A minibinder for a Eurotatoria CLIC protein, mutant by mutant

The target was a CLIC N-terminal domain-containing protein from Eurotatoria. Its site centered on a β-strand available for backbone pairing, flanked by helices and loops bearing both hydrophobic and charged side chains.

Target sequence: MESVNPHVPSVALFVTRSEIDFSHRSPSPICQRWFMVLYLKSEAKELALTVYPVNMKNPEQEFKKAYNSSPPVVVFDETNDKSSQVVLTDNRDIDAEISKRFPVTNMNSLKEAEDVCSNIYIKFHPYLKSPIGDPQEQIKLRSLLSELKRINDYLEEMGTKFLSGNEMTFVDCDIMPKLQHIRIAGKYYKNLDIPNEFHALWSYMERCYQTKAFQESCPFDQDILMHYEGKLGANNKPFGKTPTLQQPTMTLTKPGHEHSE

Starting binder, 84 residues: MSEYDRREAELIREARALGRKIARGLEEEGIEAFVGFTIGDGEPTPAFMVSEEKVSPELRRDLQEHKRIMAELLEVRRRKVASE

Predicted structure:
Amino acid sequence: MESVNPHVPSVALFVTRSEIDFSHRSPSPICQRWFMVLYLKSEAKELALTVYPVNMKNPEQEFKKAYNSSPPVVVFDETNDKSSQVVLTDNRDIDAEISKRFPVTNMNSLKEAEDVCSNIYIKFHPYLKSPIGDPQEQIKLRSLLSELKRINDYLEEMGTKFLSGNEMTFVDCDIMPKLQHIRIAGKYYKNLDIPNEFHALWSYMERCYQTKAFQESCPFDQDILMHYEGKLGANNKPFGKTPTLQQPTMTLTKPGHEHSE
Amino acid sequence: MSEYDRREAELIREARALGRKIARGLEEEGIEAFVGFTIGDGEPTPAFMVSEEKVSPELRRDLQEHKRIMAELLEVRRRKVASE
Repeated sequence: MESVNPHVPSVALFVTRSEIDFSHRSPSPICQRWFMVLYLKSEAKELALTVYPVNMKNPEQEFKKAYNSSPPVVVFDETNDKSSQVVLTDNRDIDAEISKRFPVTNMNSLKEAEDVCSNIYIKFHPYLKSPIGDPQEQIKLRSLLSELKRINDYLEEMGTKFLSGNEMTFVDCDIMPKLQHIRIAGKYYKNLDIPNEFHALWSYMERCYQTKAFQESCPFDQDILMHYEGKLGANNKPFGKTPTLQQPTMTLTKPGHEHSE
Repeated sequence: MSEYDRREAELIREARALGRKIARGLEEEGIEAFVGFTIGDGEPTPAFMVSEEKVSPELRRDLQEHKRIMAELLEVRRRKVASE
């Protein structure tokens, strides 16, 4: 048996497609999370990644028959016969399989980093859904801002490039898609500006914007808006300009500052 | 290593050319297929997931050849890693 001929598994990832260009740039933060994880492993030459965008309005019959699940779906050893493939549809199973297959180069995050990030999306969703004029709107906003501040202060204290060190880990792949949603949808539907004084947070987002893993998976702004469109009350009206359909927002140019250039 | 690099580039070019032919054939035959992309080092190349019984014999031959090319590309990439 050759000890110098490493195994490089083939991995397929199925994601909810973009509705702008039908690509793999999924508006689903969970799909983008696993794209980023698997992309980083592919950059490290530990696996060969193929990504399939899925039309959720009319899923291809072969996908439905094969997996009977909504994206994300991860299939390890995709080029092998079906009895040898490992099909994963649950986030905990995907996490466990990646850690099992790559124990030396695992992407495990510091527990503290996971904890400071754990509530941000839970607080974002109720705020975003609150109708204009809801008596509880300001309480929900303060709760969201407190979670953003927790992440900012943690980054400032640690002084590292990413949340668990100077390399991206699972927590970065989980949080950055959610931060993008907060930035884009929060501005458009609620006129939310992530506070300028959260300098460490903004610098962190810039570093993530510079990664190929994020650049290759970042949804169009319009896809993010459409992701929430049917979930909001009729009284919520847009506060921002209609996003361009040509490029995702991946710069530090903040809403309301584009004229100072 | 220029040998593995040269072979990899050749296989990528072949996969892309055949992929464009396959994409046109699927569209002309009105066949539903997943058209994905292989992600990794270098340019993404098209990937296909389509039911064999839905395609014409000509398109089936093209899909089988594309699969062969992609399998060889994976093997060349494995050998590059092992040789370094």

All structures and binding outcomes here were predicted by computation, and none was measured in an experiment. Each mutant was built on and compared with the reference, the best design up to that point. Residues belong to the binder unless identified as the target's.

In the starting design, which was the first reference, the binder's first strand paired with the target's through backbone hydrogen bonds from F37 to target V51 and from I39 to target L49. Its second strand and second helix supplied further contacts.

1. T38E+A47W left predicted affinity about the same. On the first strand, T38 had hydrogen-bonded to target T50, which glutamate only grazed. On the second, A47 had rested against target Y52, whereas tryptophan lay against target T50 and T79. The new packing may have offset the lost bond, but neither mutation was kept.

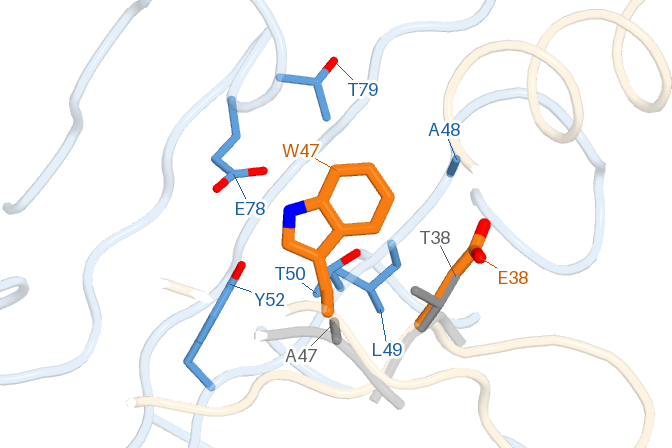
T38E+A47W near target T50, Y52 and T79, with old side chains gray, new ones orange and target residues blue. Throughout, dashed lines are the polar contacts of just the one model drawn; only those that persist from model to model count as bonds in the text.

2. With T38Y+I39K, predicted affinity was lower, and the reference stood. The mutations replaced the threonine bonded to target T50 and the isoleucine nestled against target Y39 and L49. The mutant could not be placed reliably, so a penalty for bringing charge into a hydrophobic patch was only an inference.

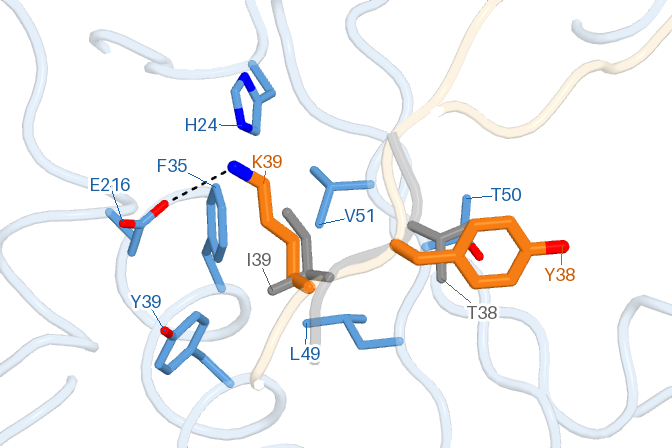
T38Y+I39K with target F35, Y39, L49 and T50.

3. A82L made no appreciable difference to predicted affinity and was dropped. Near the end of the second helix, alanine had just brushed target P6, and leucine found no lasting partner, suggesting a position at the fringe of the interface.

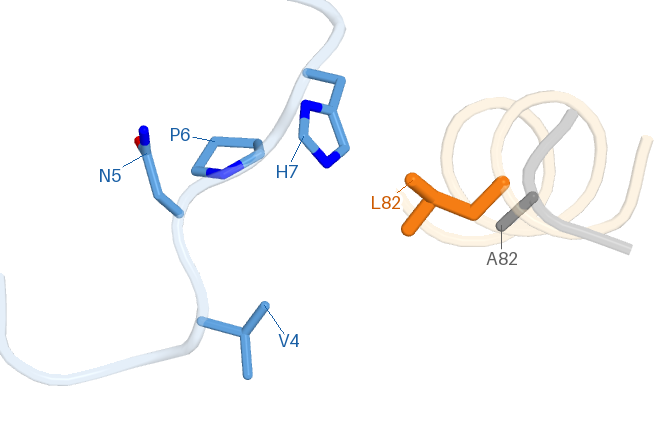
A82L beside target N5, P6 and H7.

4. T38D+M49Y lowered predicted affinity and was set aside. T38 had bonded to target T50, while the flexible M49 on the second strand had fitted against the rings of target F14 and Y52. A rigid tyrosine might have fitted less well, but there was no dependable model of the complex, and either mutation could have been responsible.

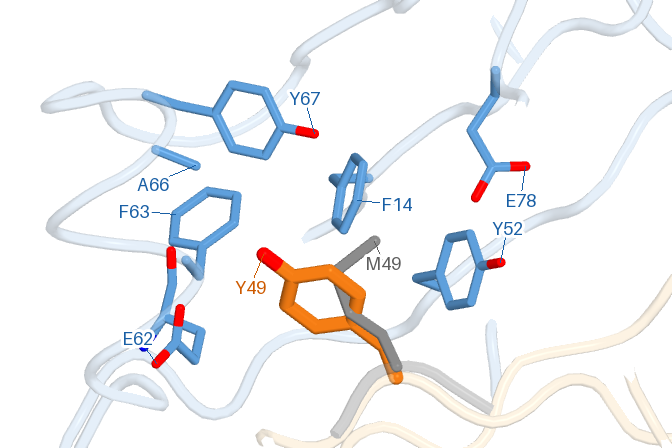
M49Y among target F14, Y52 and E62.

5. For F48L+R78E, predicted affinity fell below that of the reference, which was retained. F48 on the second strand had only skimmed target Y52, but R78 on the second helix had lain against target V8 and hydrogen-bonded to its backbone. Glutamate cannot donate such a bond, a possible explanation, although the mutant's placement was uncertain.

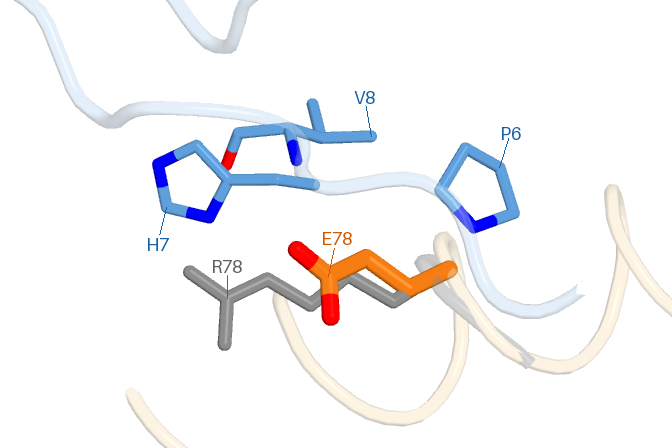
R78E overlaid on the reference's pose, near target P6, H7 and V8.

6. F34I+G36V gave lower predicted affinity and was not kept. On the first strand, F34 had contacted target V54, E60 and F63, and G36 had lightly touched target V51, Y52 and P53. Side chains that branch close to the backbone may have crowded the paired strands, but no trustworthy structure was available to confirm this.

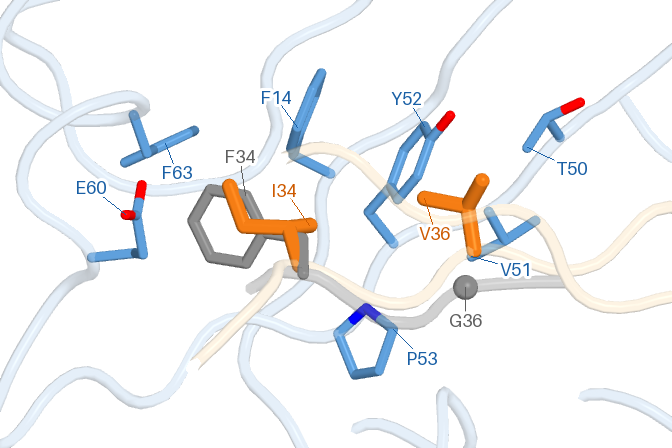
F34I+G36V overlaid on the reference's pose, with target Y52, P53, E60 and F63.

7. F34L raised predicted affinity greatly, and this mutant became the reference. Leucine kept phenylalanine's contact with target V54 but exchanged target E60 and F63 for target F14 and Y52. A smaller, more flexible hydrophobic side chain probably settled better against those aromatic rings.

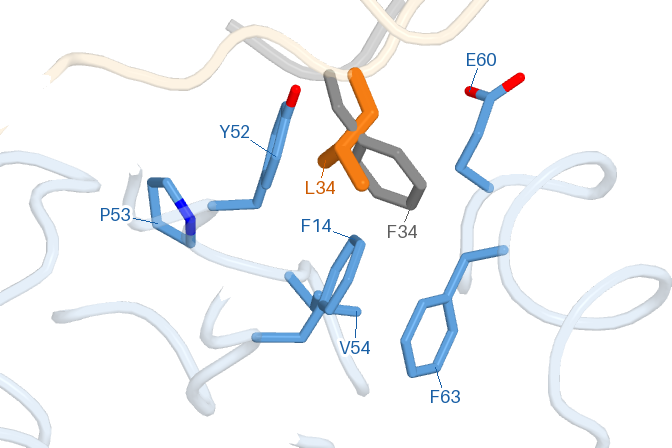
F34L among target F14, Y52, V54 and F63.

8. After A33L, predicted affinity was far lower, so alanine stayed. Both side chains at this loop position merely grazed target E60. The losses lay elsewhere: I39 left target F35 and V51, and R78 lost its bond to the backbone of target V8. The binder may have shifted, though the local contacts did not explain why.

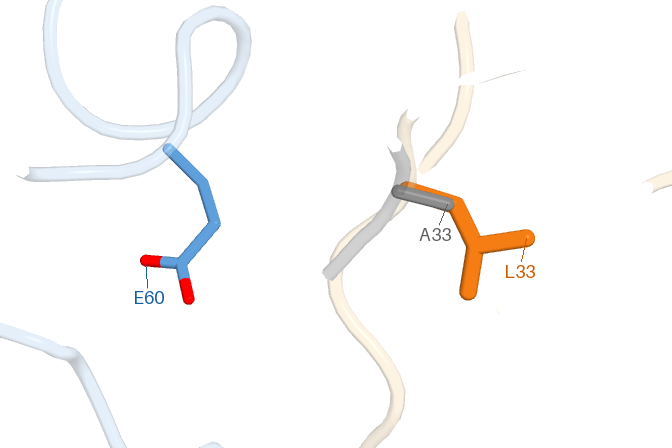
A33L next to target E60.

9. L34G sharply lowered predicted affinity, and leucine was retained. Glycine could not replace the packing against target F14, Y52 and V54, and made only glancing contact with target Y52 and E60. Hydrogen bonds from I39 to target S42 and from S51 to target E62 also disappeared. This patch apparently needed a side chain to fill it.

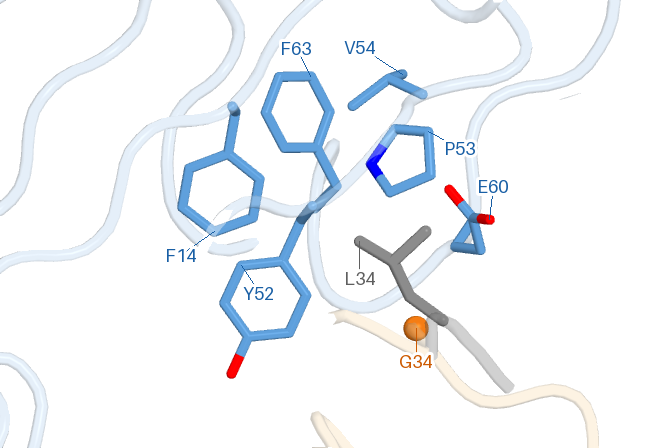
L34G with target F14, Y52, V54 and E60.

10. F37A+L74E had roughly unchanged predicted affinity and was not adopted. Alanine preserved the backbone bond to target V51, suggesting that the ring at 37 was dispensable. Position 74 on the second helix was marginal to the interface before and after. L34 gained packing against target F63 and T38 a bond to target T50, perhaps balancing R78's loss of target V8.

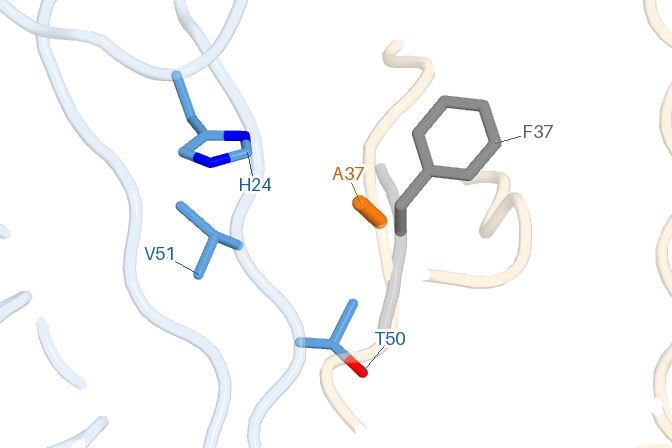
F37A beside target H24, T50 and V51.

11. T38Y+I39K, now on the F34L reference, gave far lower predicted affinity and was discarded. Tyrosine, like threonine in this reference, scarcely met target L49 and T50. Lysine kept isoleucine's contacts, including target F35, Y39, L49 and V51, and added a hydrogen bond to target H24 and a salt bridge to target E216. Meanwhile, R78 lost its bond to target V8. Stripping water from lysine's charge may have cost more than the new bonds repaid, although neither mutation was tested alone.

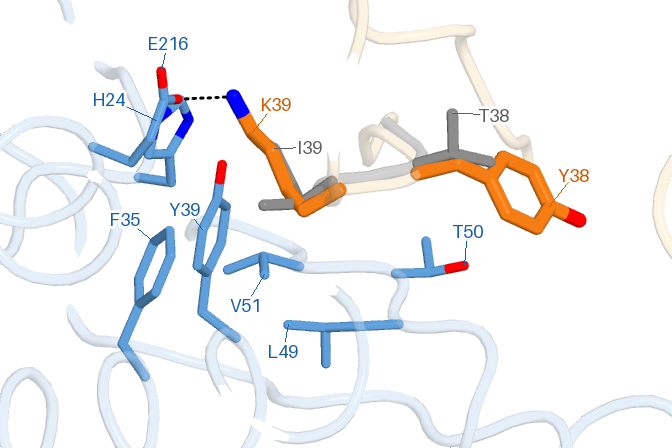
T38Y+I39K with target H24, F35, Y39, L49 and E216.

12. V35I+F37V brought higher predicted affinity, and both mutations joined the reference. Position 35 still only brushed target Y52 and P53, while V37 kept the backbone bond to target V51 and added packing against target H24. Elsewhere, L34 gained target F63 and T38 bonded to target T50, though I39 lost target V51. Both new residues favor β-strands and may have steadied the pairing, but their contributions could not be separated.

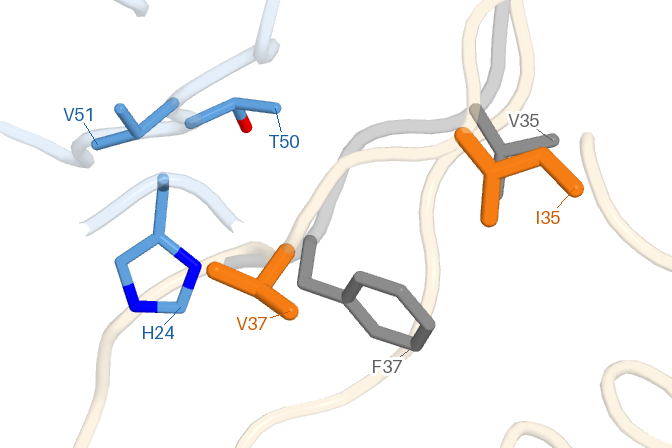
V35I+F37V near target H24, T50 and V51.

13. With G36I+M49Y, predicted affinity dropped far below that of the reference, which stayed in place. G36 had sat lightly against the target strand, and M49 had contacted target F14, Y52 and E62. No reliable binding arrangement emerged. Crowding would fit this result and mutants 4 and 6, but neither position was ever mutated alone.

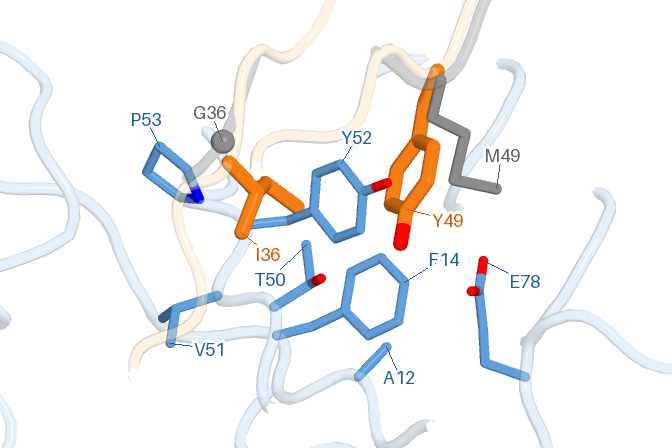
G36I+M49Y overlaid on the reference's pose, with target F14, V51, Y52 and P53.

14. G40I+R77F increased predicted affinity and became the reference. Neither original residue had held a steady contact. Now I40 on the first strand rested on target A48, and F77 on the second helix lay against target V8 and K45, plausibly burying more nonpolar surface. F48 gained a backbone hydrogen bond to target Y52, and E84 replaced D41 in the salt bridge to target K45. However, L34 lost its packing against target V54, and I39 against target L49.

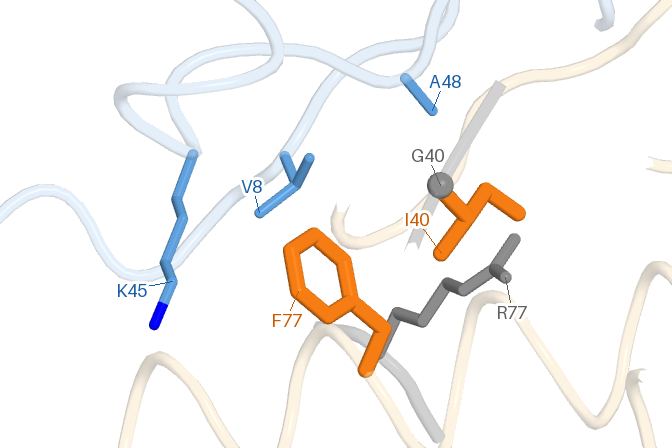
G40I+R77F with target V8, K45 and A48.

15. I35K+V81A left predicted affinity essentially level and was not carried forward. Lysine at 35, like isoleucine, hardly reached target P53. On the second helix, alanine kept valine's contact with target K45 but lost target V8. In possible compensation, L34 regained target V54, D41 again bridged to target K45, and F77 reached target A48.

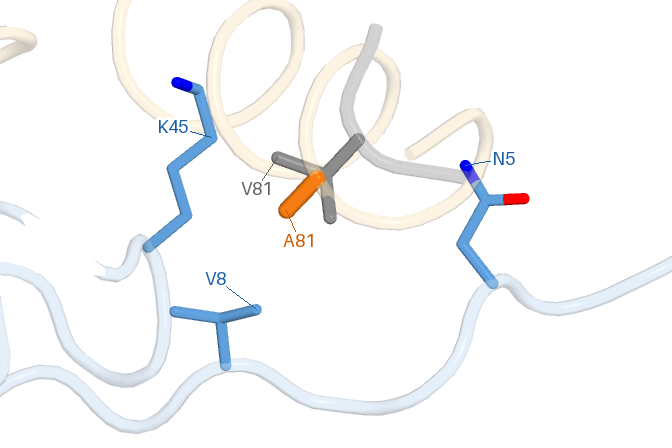
V81A near target N5, V8 and K45.

The best design overall was mutant 14, carrying F34L+V35I+F37V+G40I+R77F. Its predicted affinity was far higher than the starting design's, and its interface was modelled with confidence.

Final sequence: MSEYDRREAELIREARALGRKIARGLEEEGIEALIGVTIIDGEPTPAFMVSEEKVSPELRRDLQEHKRIMAELLEVFRRKVASE

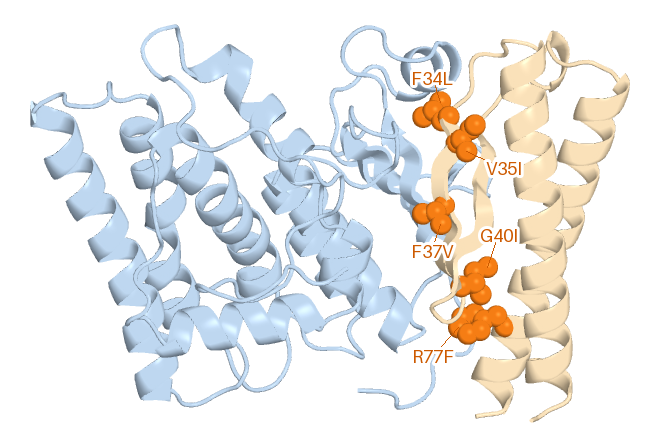
The final complex, with the target pale blue, the binder pale orange and side chains that differ from the start as orange spheres.

Against this target, the predictions favored a binder strand paired through positions 37 and 39 to target V51 and L49, with hydrophobic packing around it. The clearest preference was for leucine at 34, against target F14 and Y52, over phenylalanine or glycine. I35 with V37 was favored as a pair, as was I40 with F77, which covered target A48, V8 and K45. The best design also retained threonine at 38 to bond with target T50, isoleucine at 39 and methionine at 49 against the target's aromatic rings, and arginine at 78 for the backbone of target V8.

The predictions disfavored leucine at 33 and, on the evidence of double mutants only, branched residues at 36, lysine at 39, tyrosine at 49 and glutamate at 78. Positions 35, 74, 81 and 82 appeared more tolerant. Overall, they favored nonpolar side chains sized to their patch of the target, and extra contacts alone did not ensure higher predicted affinity.